User: The site on the bacterial toxin HicA mixes exposed leucines with many acidic and basic side chains. How can an antibody Fv cover the greasy parts while satisfying the charges around them?

Target sequence: MGKKEKILEQARRNPQGLSFDDFESLLLLCRWELKRQRGSHRFWYSPNKYRISIQPMKDGKAKAYQVKQFLETYDRENG

Starting Fv: VH: QVQLQQSGAELVRPGTSVKVSCKASGYTFTRYSMEWIKQRPGQGLEWIGVISPNDGGANYNEKFRVKATLTADKSSSTAYMQLSSLTSDDSAVYFCARGWLDYWGQGTLVTVSA VL: DIVMTQAAPSVPVTPGESVSISCRSSKSFVDEDGNALLFWFLQRPGQSPQVLIYRASTRYSGVPDRFSGSGSGTAFTLRISRVEAEDVGVYYCMQGVEDPYTFGSGTRLEIK

Predicted structure:
Amino acid sequence: MGKKEKILEQARRNPQGLSFDDFESLLLLCRWELKRQRGSHRFWYSPNKYRISIQPMKDGKAKAYQVKQFLETYDRENG
Amino acid sequence: QVQLQQSGAELVRPGTSVKVSCKASGYTFTRYSMEWIKQRPGQGLEWIGVISPNDGGANYNEKFRVKATLTADKSSSTAYMQLSSLTSDDSAVYFCARGWLDYWGQGTLVTVSA
Amino acid sequence: DIVMTQAAPSVPVTPGESVSISCRSSKSFVDEDGNALLFWFLQRPGQSPQVLIYRASTRYSGVPDRFSGSGSGTAFTLRISRVEAEDVGVYYCMQGVEDPYTFGSGTRLEIK
Repeated sequence: MGKKEKILEQARRNPQGLSFDDFESLLLLCRWELKRQRGSHRFWYSPNKYRISIQPMKDGKAKAYQVKQFLETYDRENG
Repeated sequence: QVQLQQSGAELVRPGTSVKVSCKASGYTFTRYSMEWIKQRPGQGLEWIGVISPNDGGANYNEKFRVKATLTADKSSSTAYMQLSSLTSDDSAVYFCARGWLDYWGQGTLVTVSA
Repeated sequence: DIVMTQAAPSVPVTPGESVSISCRSSKSFVDEDGNALLFWFLQRPGQSPQVLIYRASTRYSGVPDRFSGSGSGTAFTLRISRVEAEDVGVYYCMQGVEDPYTFGSGTRLEIK
């Protein structure tokens, strides 16, 4: 099981526990593109050009609802 | 103006290792993953793996999991692939390509000869 | 691993004719409106591959409109209208749905 699959499994099981850095590593390993940053918001585009806006929590974790938004898009595009 | 410049051809002996480099320019290195692809002469293309340049996390084709090690250096915008325990089956052209496979390096010929 | 099959290893063509190159996958892709993560590449002699089509039917920037992709499920087609001499090379399909990414074996387009 590679790094992408390990982070995906963690994201599905416990999106609140996923670090922001791991979330962005997952996006890169899924071939999403970071197009723009405005303040704390980072705008990522999927291979099919869906955009999500993400930002870290103060504790360095990803926001669970943003991880879930990613998972919905990922499952739609890769199913 | 995106460019991926790979290191030069390698002529190496069986049982040794080789490290191929891929220097990126014309875009922000950390905004895209980097892929590595093998092409044997007159043969098709095989995906080796992908690396996240932010943290060095990598995903490998199981066929290459022991053979290849992918790394990246953010400060020089350079990705690397090391091939270990070389055999004649490793003789090929190796490409790096940006995560959408929209830009490819020029290829690095590795020849393993006794 | 998803197996990508290009049944024709070569296709001879007369300049000005149209040609289709087929690719079949071992797994059905979700691809309503051509959104499957299926790619077509051209490798000209002595060059690196270049992307022509992504998402099954979307031309990459700068690719002439005589190249078109279509297909769904397990069957995909690259069509080249009015073939030109510069189109000579090997055409590969690739799936980007899951790791490992896998390529078809290639179809060489040859003049005559």

Reply: It needs nonpolar packing and well-placed polar partners, since burying an unpaired charge is costly. All structures and binding outcomes here are computed predictions, not measurements. Each candidate is compared with the baseline, the best design so far. Binder residues are marked VH or VL, and unmarked residues are the target's. Numbering is sequential along each chain.

User: What happens with VH Asn59 to His in CDR-H2, together with VL Tyr54 to Val in the framework?

Reply: A large predicted loss. VH Asn59 hydrogen-bonds to Glu5 and the backbone of Lys3 and Lys4, whereas histidine only rests against Lys4 and Glu5. Valine gives up the tyrosine's faint contact with Pro47 and Lys49. The missing hydrogen bonds are a plausible cause, but the two replacements cannot be separated.

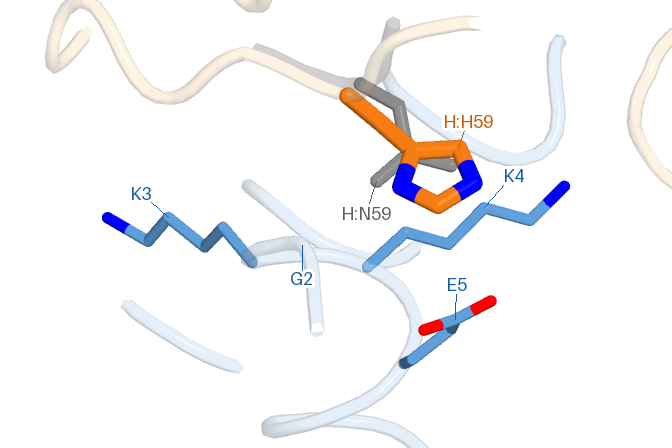
VH Asn59 to His near Gly2, Lys3, Lys4 and Glu5, with the old side chain gray, the new one orange and target residues blue. Only one of the repeated predictions is pictured each time, with dashes for its possible hydrogen bonds; a bond that most other predictions lack is treated as absent in the text.

User: And VL Asn35 to Ile, in CDR-L1?

Reply: The modelled interaction gets much weaker. The backbone of VL Asn35 hydrogen-bonds to Asn48, which isoleucine merely grazes. A branched, nonpolar side chain may shift the loop out of register.

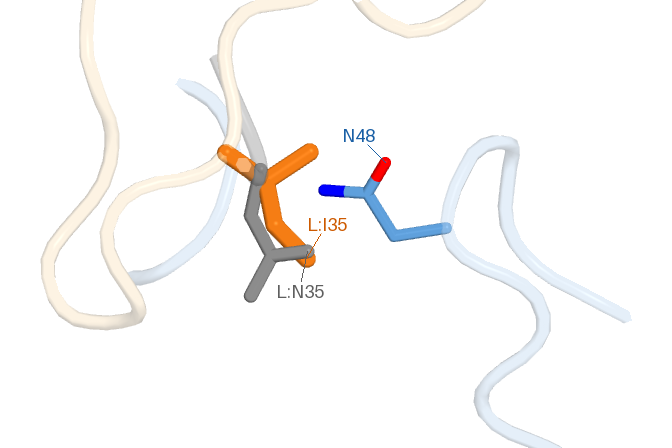
VL Asn35 to Ile beside Asn48.

User: What about VH Ser33 to Asn, in CDR-H1?

Reply: It is expected to reduce affinity sharply. Serine hydrogen-bonds to the Leu28 backbone, and with asparagine the complex cannot be modelled reliably. There may be too little room for an amide.

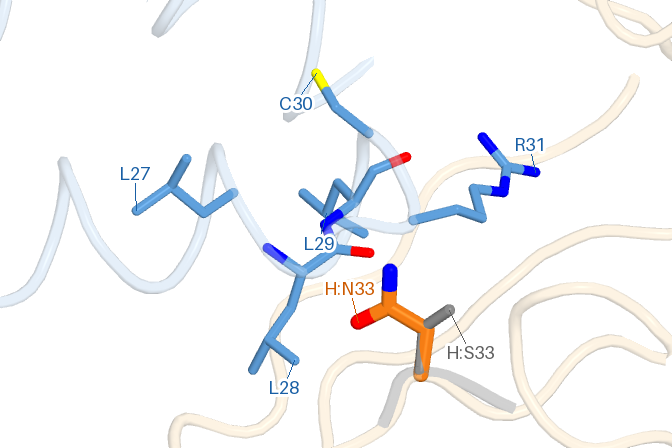
VH Ser33 to Asn, overlaid on the earlier pose near Leu28, Leu29 and Arg31.

User: How does VH Pro53 to Arg, in CDR-H2, fare?

Reply: The predicted loss is large. Proline only brushes Leu28, yet the arginine candidate has no dependable binding arrangement. Proline restricts the backbone, so its role may be to shape the loop.

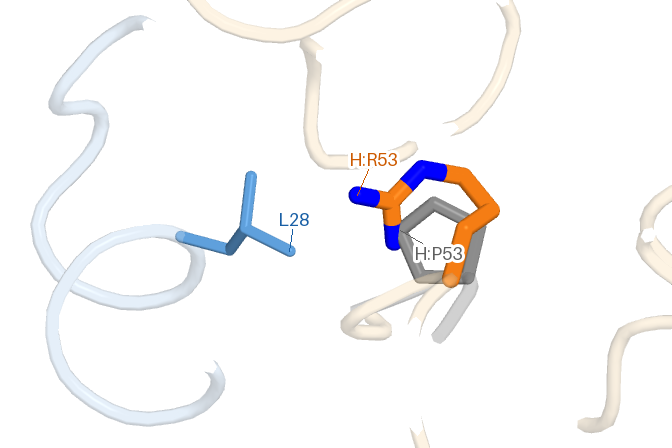
VH Pro53 to Arg beside Leu28.

User: And VH Gly99 to Tyr, in CDR-H3?

Reply: The modelled interaction gets weaker. Glycine hardly reaches Arg31, while tyrosine lies against Arg31 and Glu33 and hydrogen-bonds to the latter. VL Asp31 also gains a bond to Asn48. However, VH Ser33 loses its bond to Leu28, VH Arg31 its packing on Leu34, and VL Arg55 its packing on Asn48. The added bulk seems to displace other contacts.

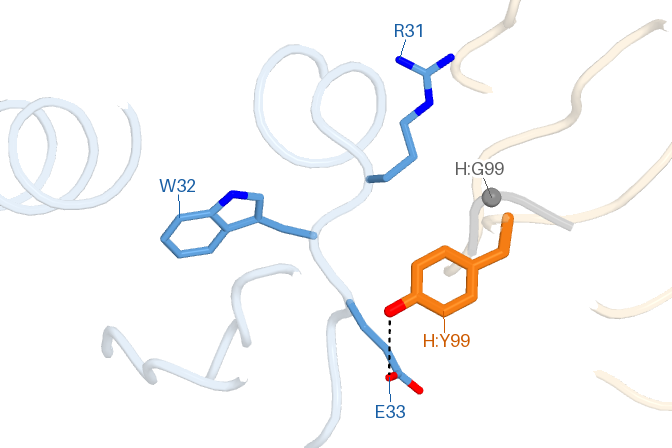
VH Gly99 to Tyr near Arg31, Trp32 and Glu33.

User: What does VH Tyr32 to Ser do in CDR-H1?

Reply: It gives a predicted gain and becomes the baseline. Serine still touches Glu33 but lacks the tyrosine's hydrogen bond to it. Glu33 now forms a salt bridge with VH Arg98 and meets VH Trp100, while VH Arg31 bonds backbone to backbone with Leu34. Removing the ring probably lets the carboxylate reach a charged partner.

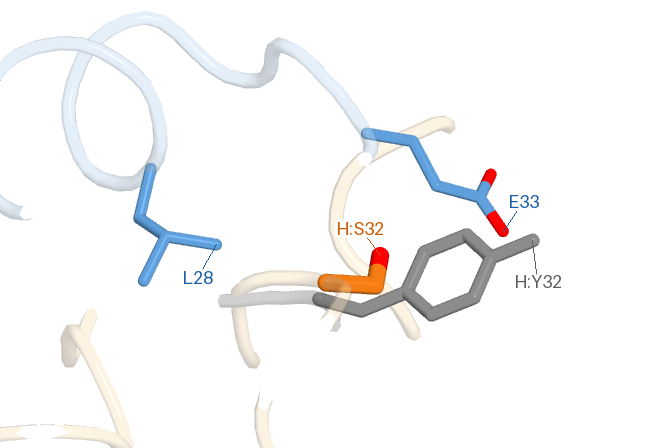
VH Tyr32 to Ser near Leu28 and Glu33.

User: And VL Asp31 to Glu, in CDR-L1?

Reply: Predicted affinity is about the same, so the baseline stays. Aspartate skims Asn48 and Arg76, and the longer glutamate makes no lasting contact. VL Val30 picks up contact with Gly79, without evident benefit.

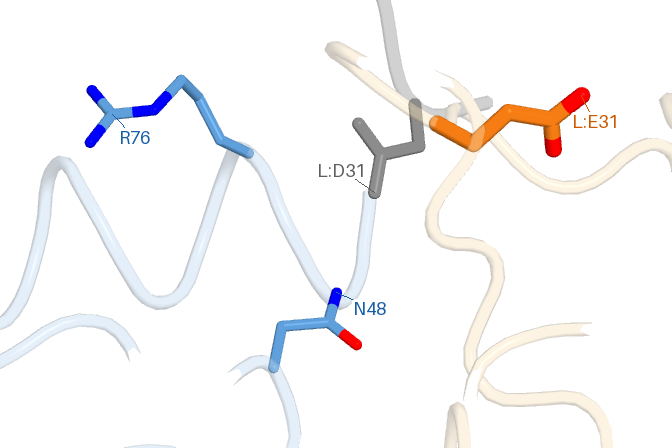
VL Asp31 to Glu near Asn48 and Arg76.

User: What about VH Trp100 to Asp in CDR-H3, with VL Asp99 to Glu in CDR-L3?

Reply: A large predicted loss, leaving no trustworthy pose. In the baseline, VH Trp100 bonds to the Arg31 backbone and covers a patch including Glu33, Pro47 and Lys49, while VL Asp99 forms salt bridges with Lys4 and Arg31. Placing an acid near Glu33 could hurt, as could lengthening the bridging side chain, but neither is isolated.

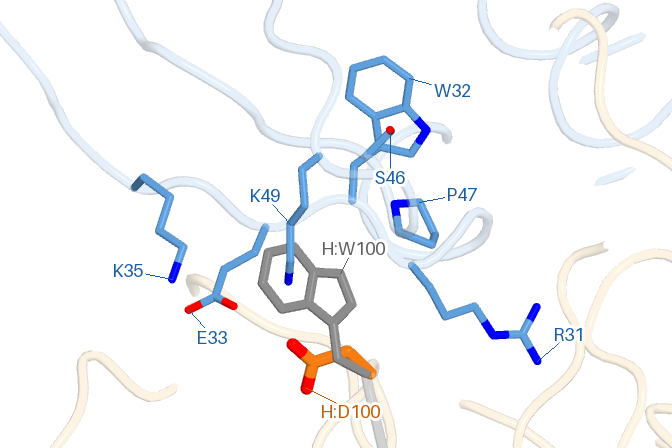
VH Trp100 to Asp, overlaid on the earlier pose near Arg31, Glu33, Pro47 and Lys49.

User: How about VH Val50 to Gln, in CDR-H2?

Reply: This is expected to reduce affinity greatly. Valine sits against Arg31, and the glutamine candidate cannot be placed with confidence. A longer, polar side chain may crowd that arginine.

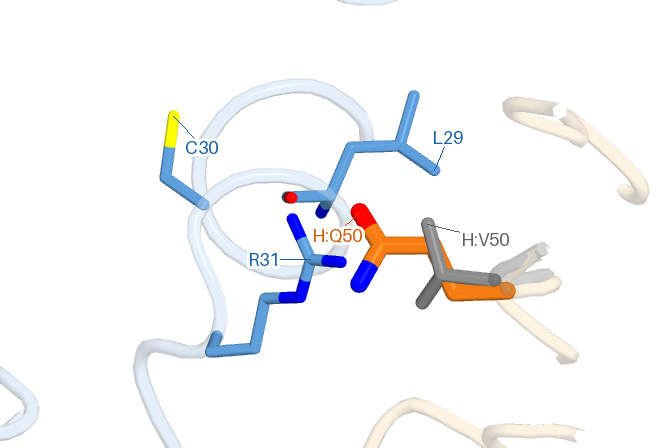
VH Val50 to Gln, overlaid on the earlier pose near Leu29, Cys30 and Arg31.

User: And VH Asp55 to Ser, in the same loop?

Reply: The modelled interaction is essentially unchanged, and aspartate stays. Serine keeps the hydrogen bond to Ser25, and VH Ser52 adds another. The salt bridge to Lys3 disappears, along with some packing elsewhere, but so does a close approach to the like-charged Asp22. These effects may cancel.

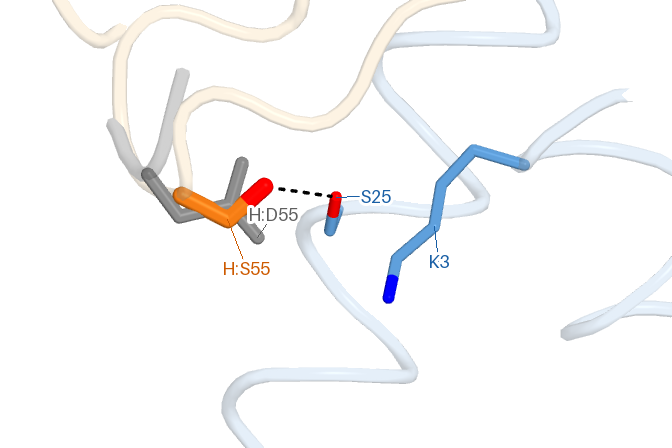
VH Asp55 to Ser near Lys3 and Ser25.

User: What comes of VL Asp31 to Glu together with VL Glu32 to Tyr, in CDR-L1?

Reply: The pair is expected to enhance affinity, and both enter the baseline. VL Glu32 has no stable contact, but tyrosine lies against Tyr50 and Arg76 and hydrogen-bonds to the arginine. VL Glu31 again stays clear of the target, and VL Val30 again meets Gly79. Since VL Asp31 to Glu alone is neutral, the tyrosine probably supplies the gain.

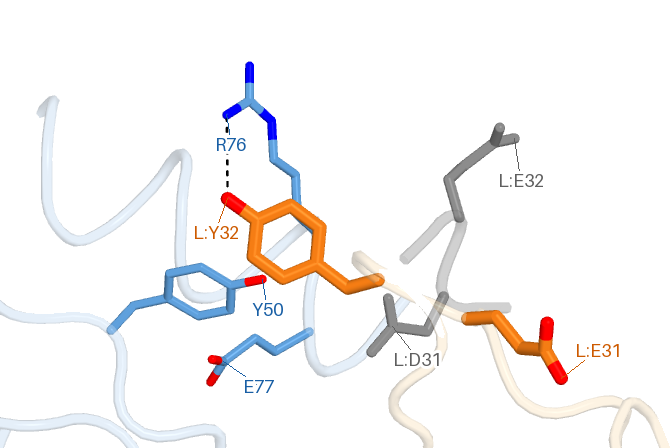
VL Glu32 to Tyr and VL Asp31 to Glu near Tyr50, Arg76 and Glu77, with the old binder overlaid on the new pose.

User: And VH Trp100 to Tyr, in CDR-H3?

Reply: Predicted affinity holds level, and tryptophan stays. Tyrosine retains the packing on Pro47 but not the wider contacts or the bond to the Arg31 backbone. Those appear dispensable, at least when an aromatic ring remains.

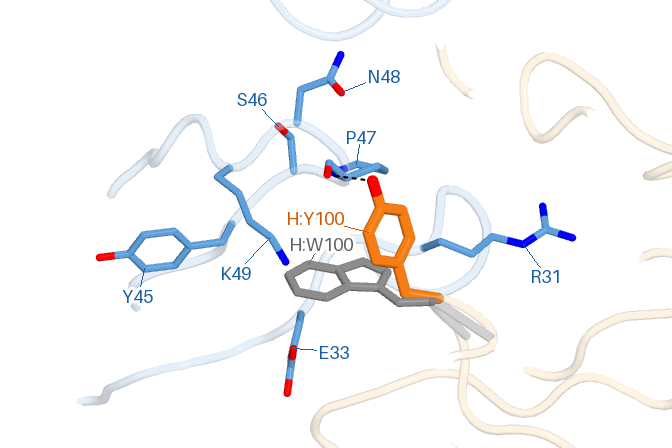
VH Trp100 to Tyr near Arg31, Glu33, Pro47 and Lys49.

User: What about VL Tyr101 to Lys, in CDR-L3?

Reply: The modelled interaction gets far weaker, with no reliable pose. Tyrosine both cushions Arg31 and hydrogen-bonds to it. Lysine removes the ring and would probably put a repelling positive charge beside the arginine.

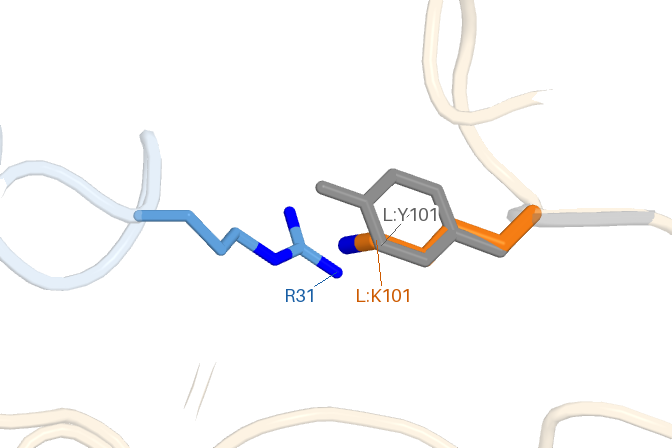
VL Tyr101 to Lys, overlaid on the earlier pose beside Arg31.

User: What does VH Ser33 to Asn do on the current baseline?

Reply: Again, a large predicted loss. Serine still bonds to the Leu28 backbone, and asparagine again yields no convincing complex. The replacements adopted elsewhere have apparently not made room for it.

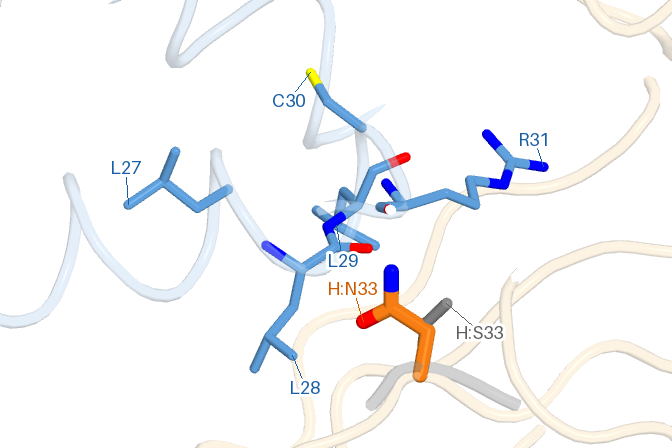
VH Ser33 to Asn, overlaid on the earlier pose near Leu28, Leu29 and Arg31.

User: And VH Ser52 to Ala, in CDR-H2?

Reply: The modelled interaction gets stronger, and alanine joins the baseline. Both side chains nestle against Leu28 and Leu29, so the contacts alone do not explain it. Plausibly, alanine avoids the cost of burying a hydroxyl against leucines.

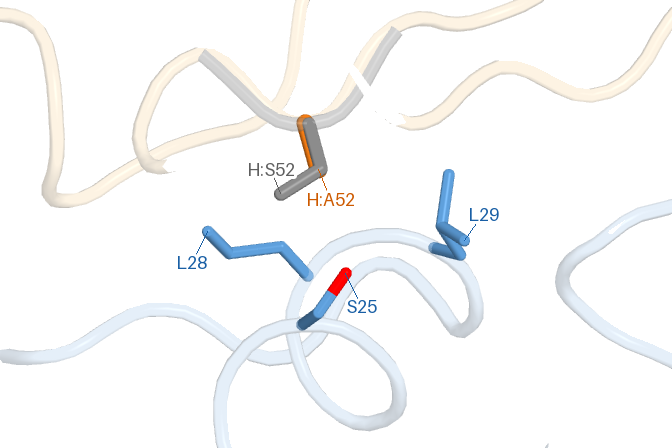
VH Ser52 to Ala near Ser25, Leu28 and Leu29.

User: How does VH Ser33 to Thr fare in CDR-H1?

Reply: It is expected to reduce affinity substantially. In this baseline, serine only lightly touches Leu28 and Arg31. Threonine presses against Leu28, and VH Asn54 gains a bond to Ser25, but VH Arg31 loses its backbone bond with Leu34 and VH Asn59 its packing on Lys4. Taken with asparagine, this suggests that size matters more here than hydrogen bonding.

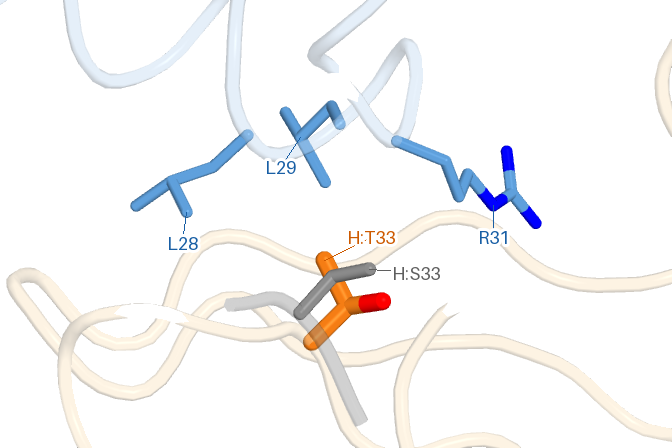
VH Ser33 to Thr near Leu28, Leu29 and Arg31.

User: And VL Tyr32 to Leu, in CDR-L1?

Reply: There is no appreciable predicted change, so tyrosine stays. Leucine covers Tyr50 and Arg76 without the hydrogen bond, suggesting that packing is this position's main contribution.

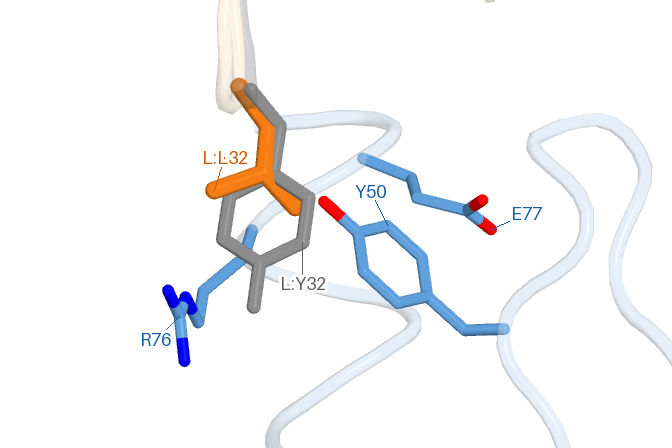
VL Tyr32 to Leu near Tyr50, Arg76 and Glu77.

User: Which design comes out best overall?

Reply: The one carrying VH Tyr32 to Ser, VH Ser52 to Ala, VL Asp31 to Glu and VL Glu32 to Tyr. It shows a large predicted gain over the start, and its interface is modelled with confidence.

Its sequence: VH: QVQLQQSGAELVRPGTSVKVSCKASGYTFTRSSMEWIKQRPGQGLEWIGVIAPNDGGANYNEKFRVKATLTADKSSSTAYMQLSSLTSDDSAVYFCARGWLDYWGQGTLVTVSA VL: DIVMTQAAPSVPVTPGESVSISCRSSKSFVEYDGNALLFWFLQRPGQSPQVLIYRASTRYSGVPDRFSGSGSGTAFTLRISRVEAEDVGVYYCMQGVEDPYTFGSGTRLEIK

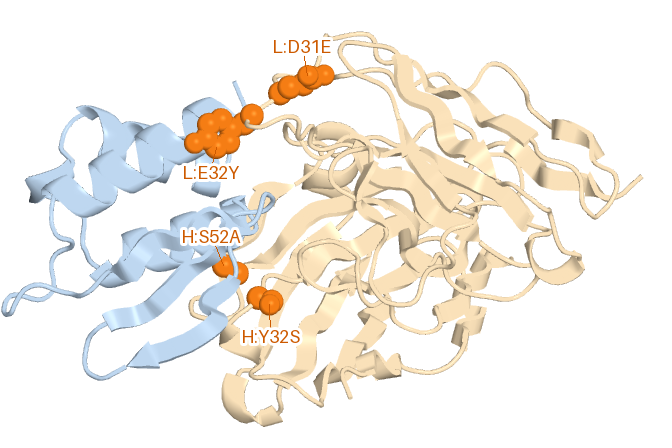
The whole final complex, with the target pale blue, the binder pale orange and side chains that differ from the start as orange spheres.

User: So what does this target want from a binder?

Reply: The predictions favor surrounding target Arg31 with acids, VH Glu35 and VL Asp99, and with packing from VH Val50 and VL Tyr101. They favor an aromatic ring at VH position 100 against Pro47, and tyrosine or leucine at VL position 32 against Tyr50 and Arg76. Elsewhere they prefer small side chains: VH Ala52 against the leucines, VH Ser33 beside Leu28, and VH Ser32, which appears to let VH Arg98 pair with Glu33.

They also favor keeping VH Pro53, VL Asn35 and, less certainly, the hydrogen-bonding VH Asn59, while VH position 55 accepts aspartate or serine and VL position 31 either acid. They argue against extra bulk at VH positions 33 and 99, and against glutamine at VH position 50 or lysine at VL position 101, both next to target Arg31.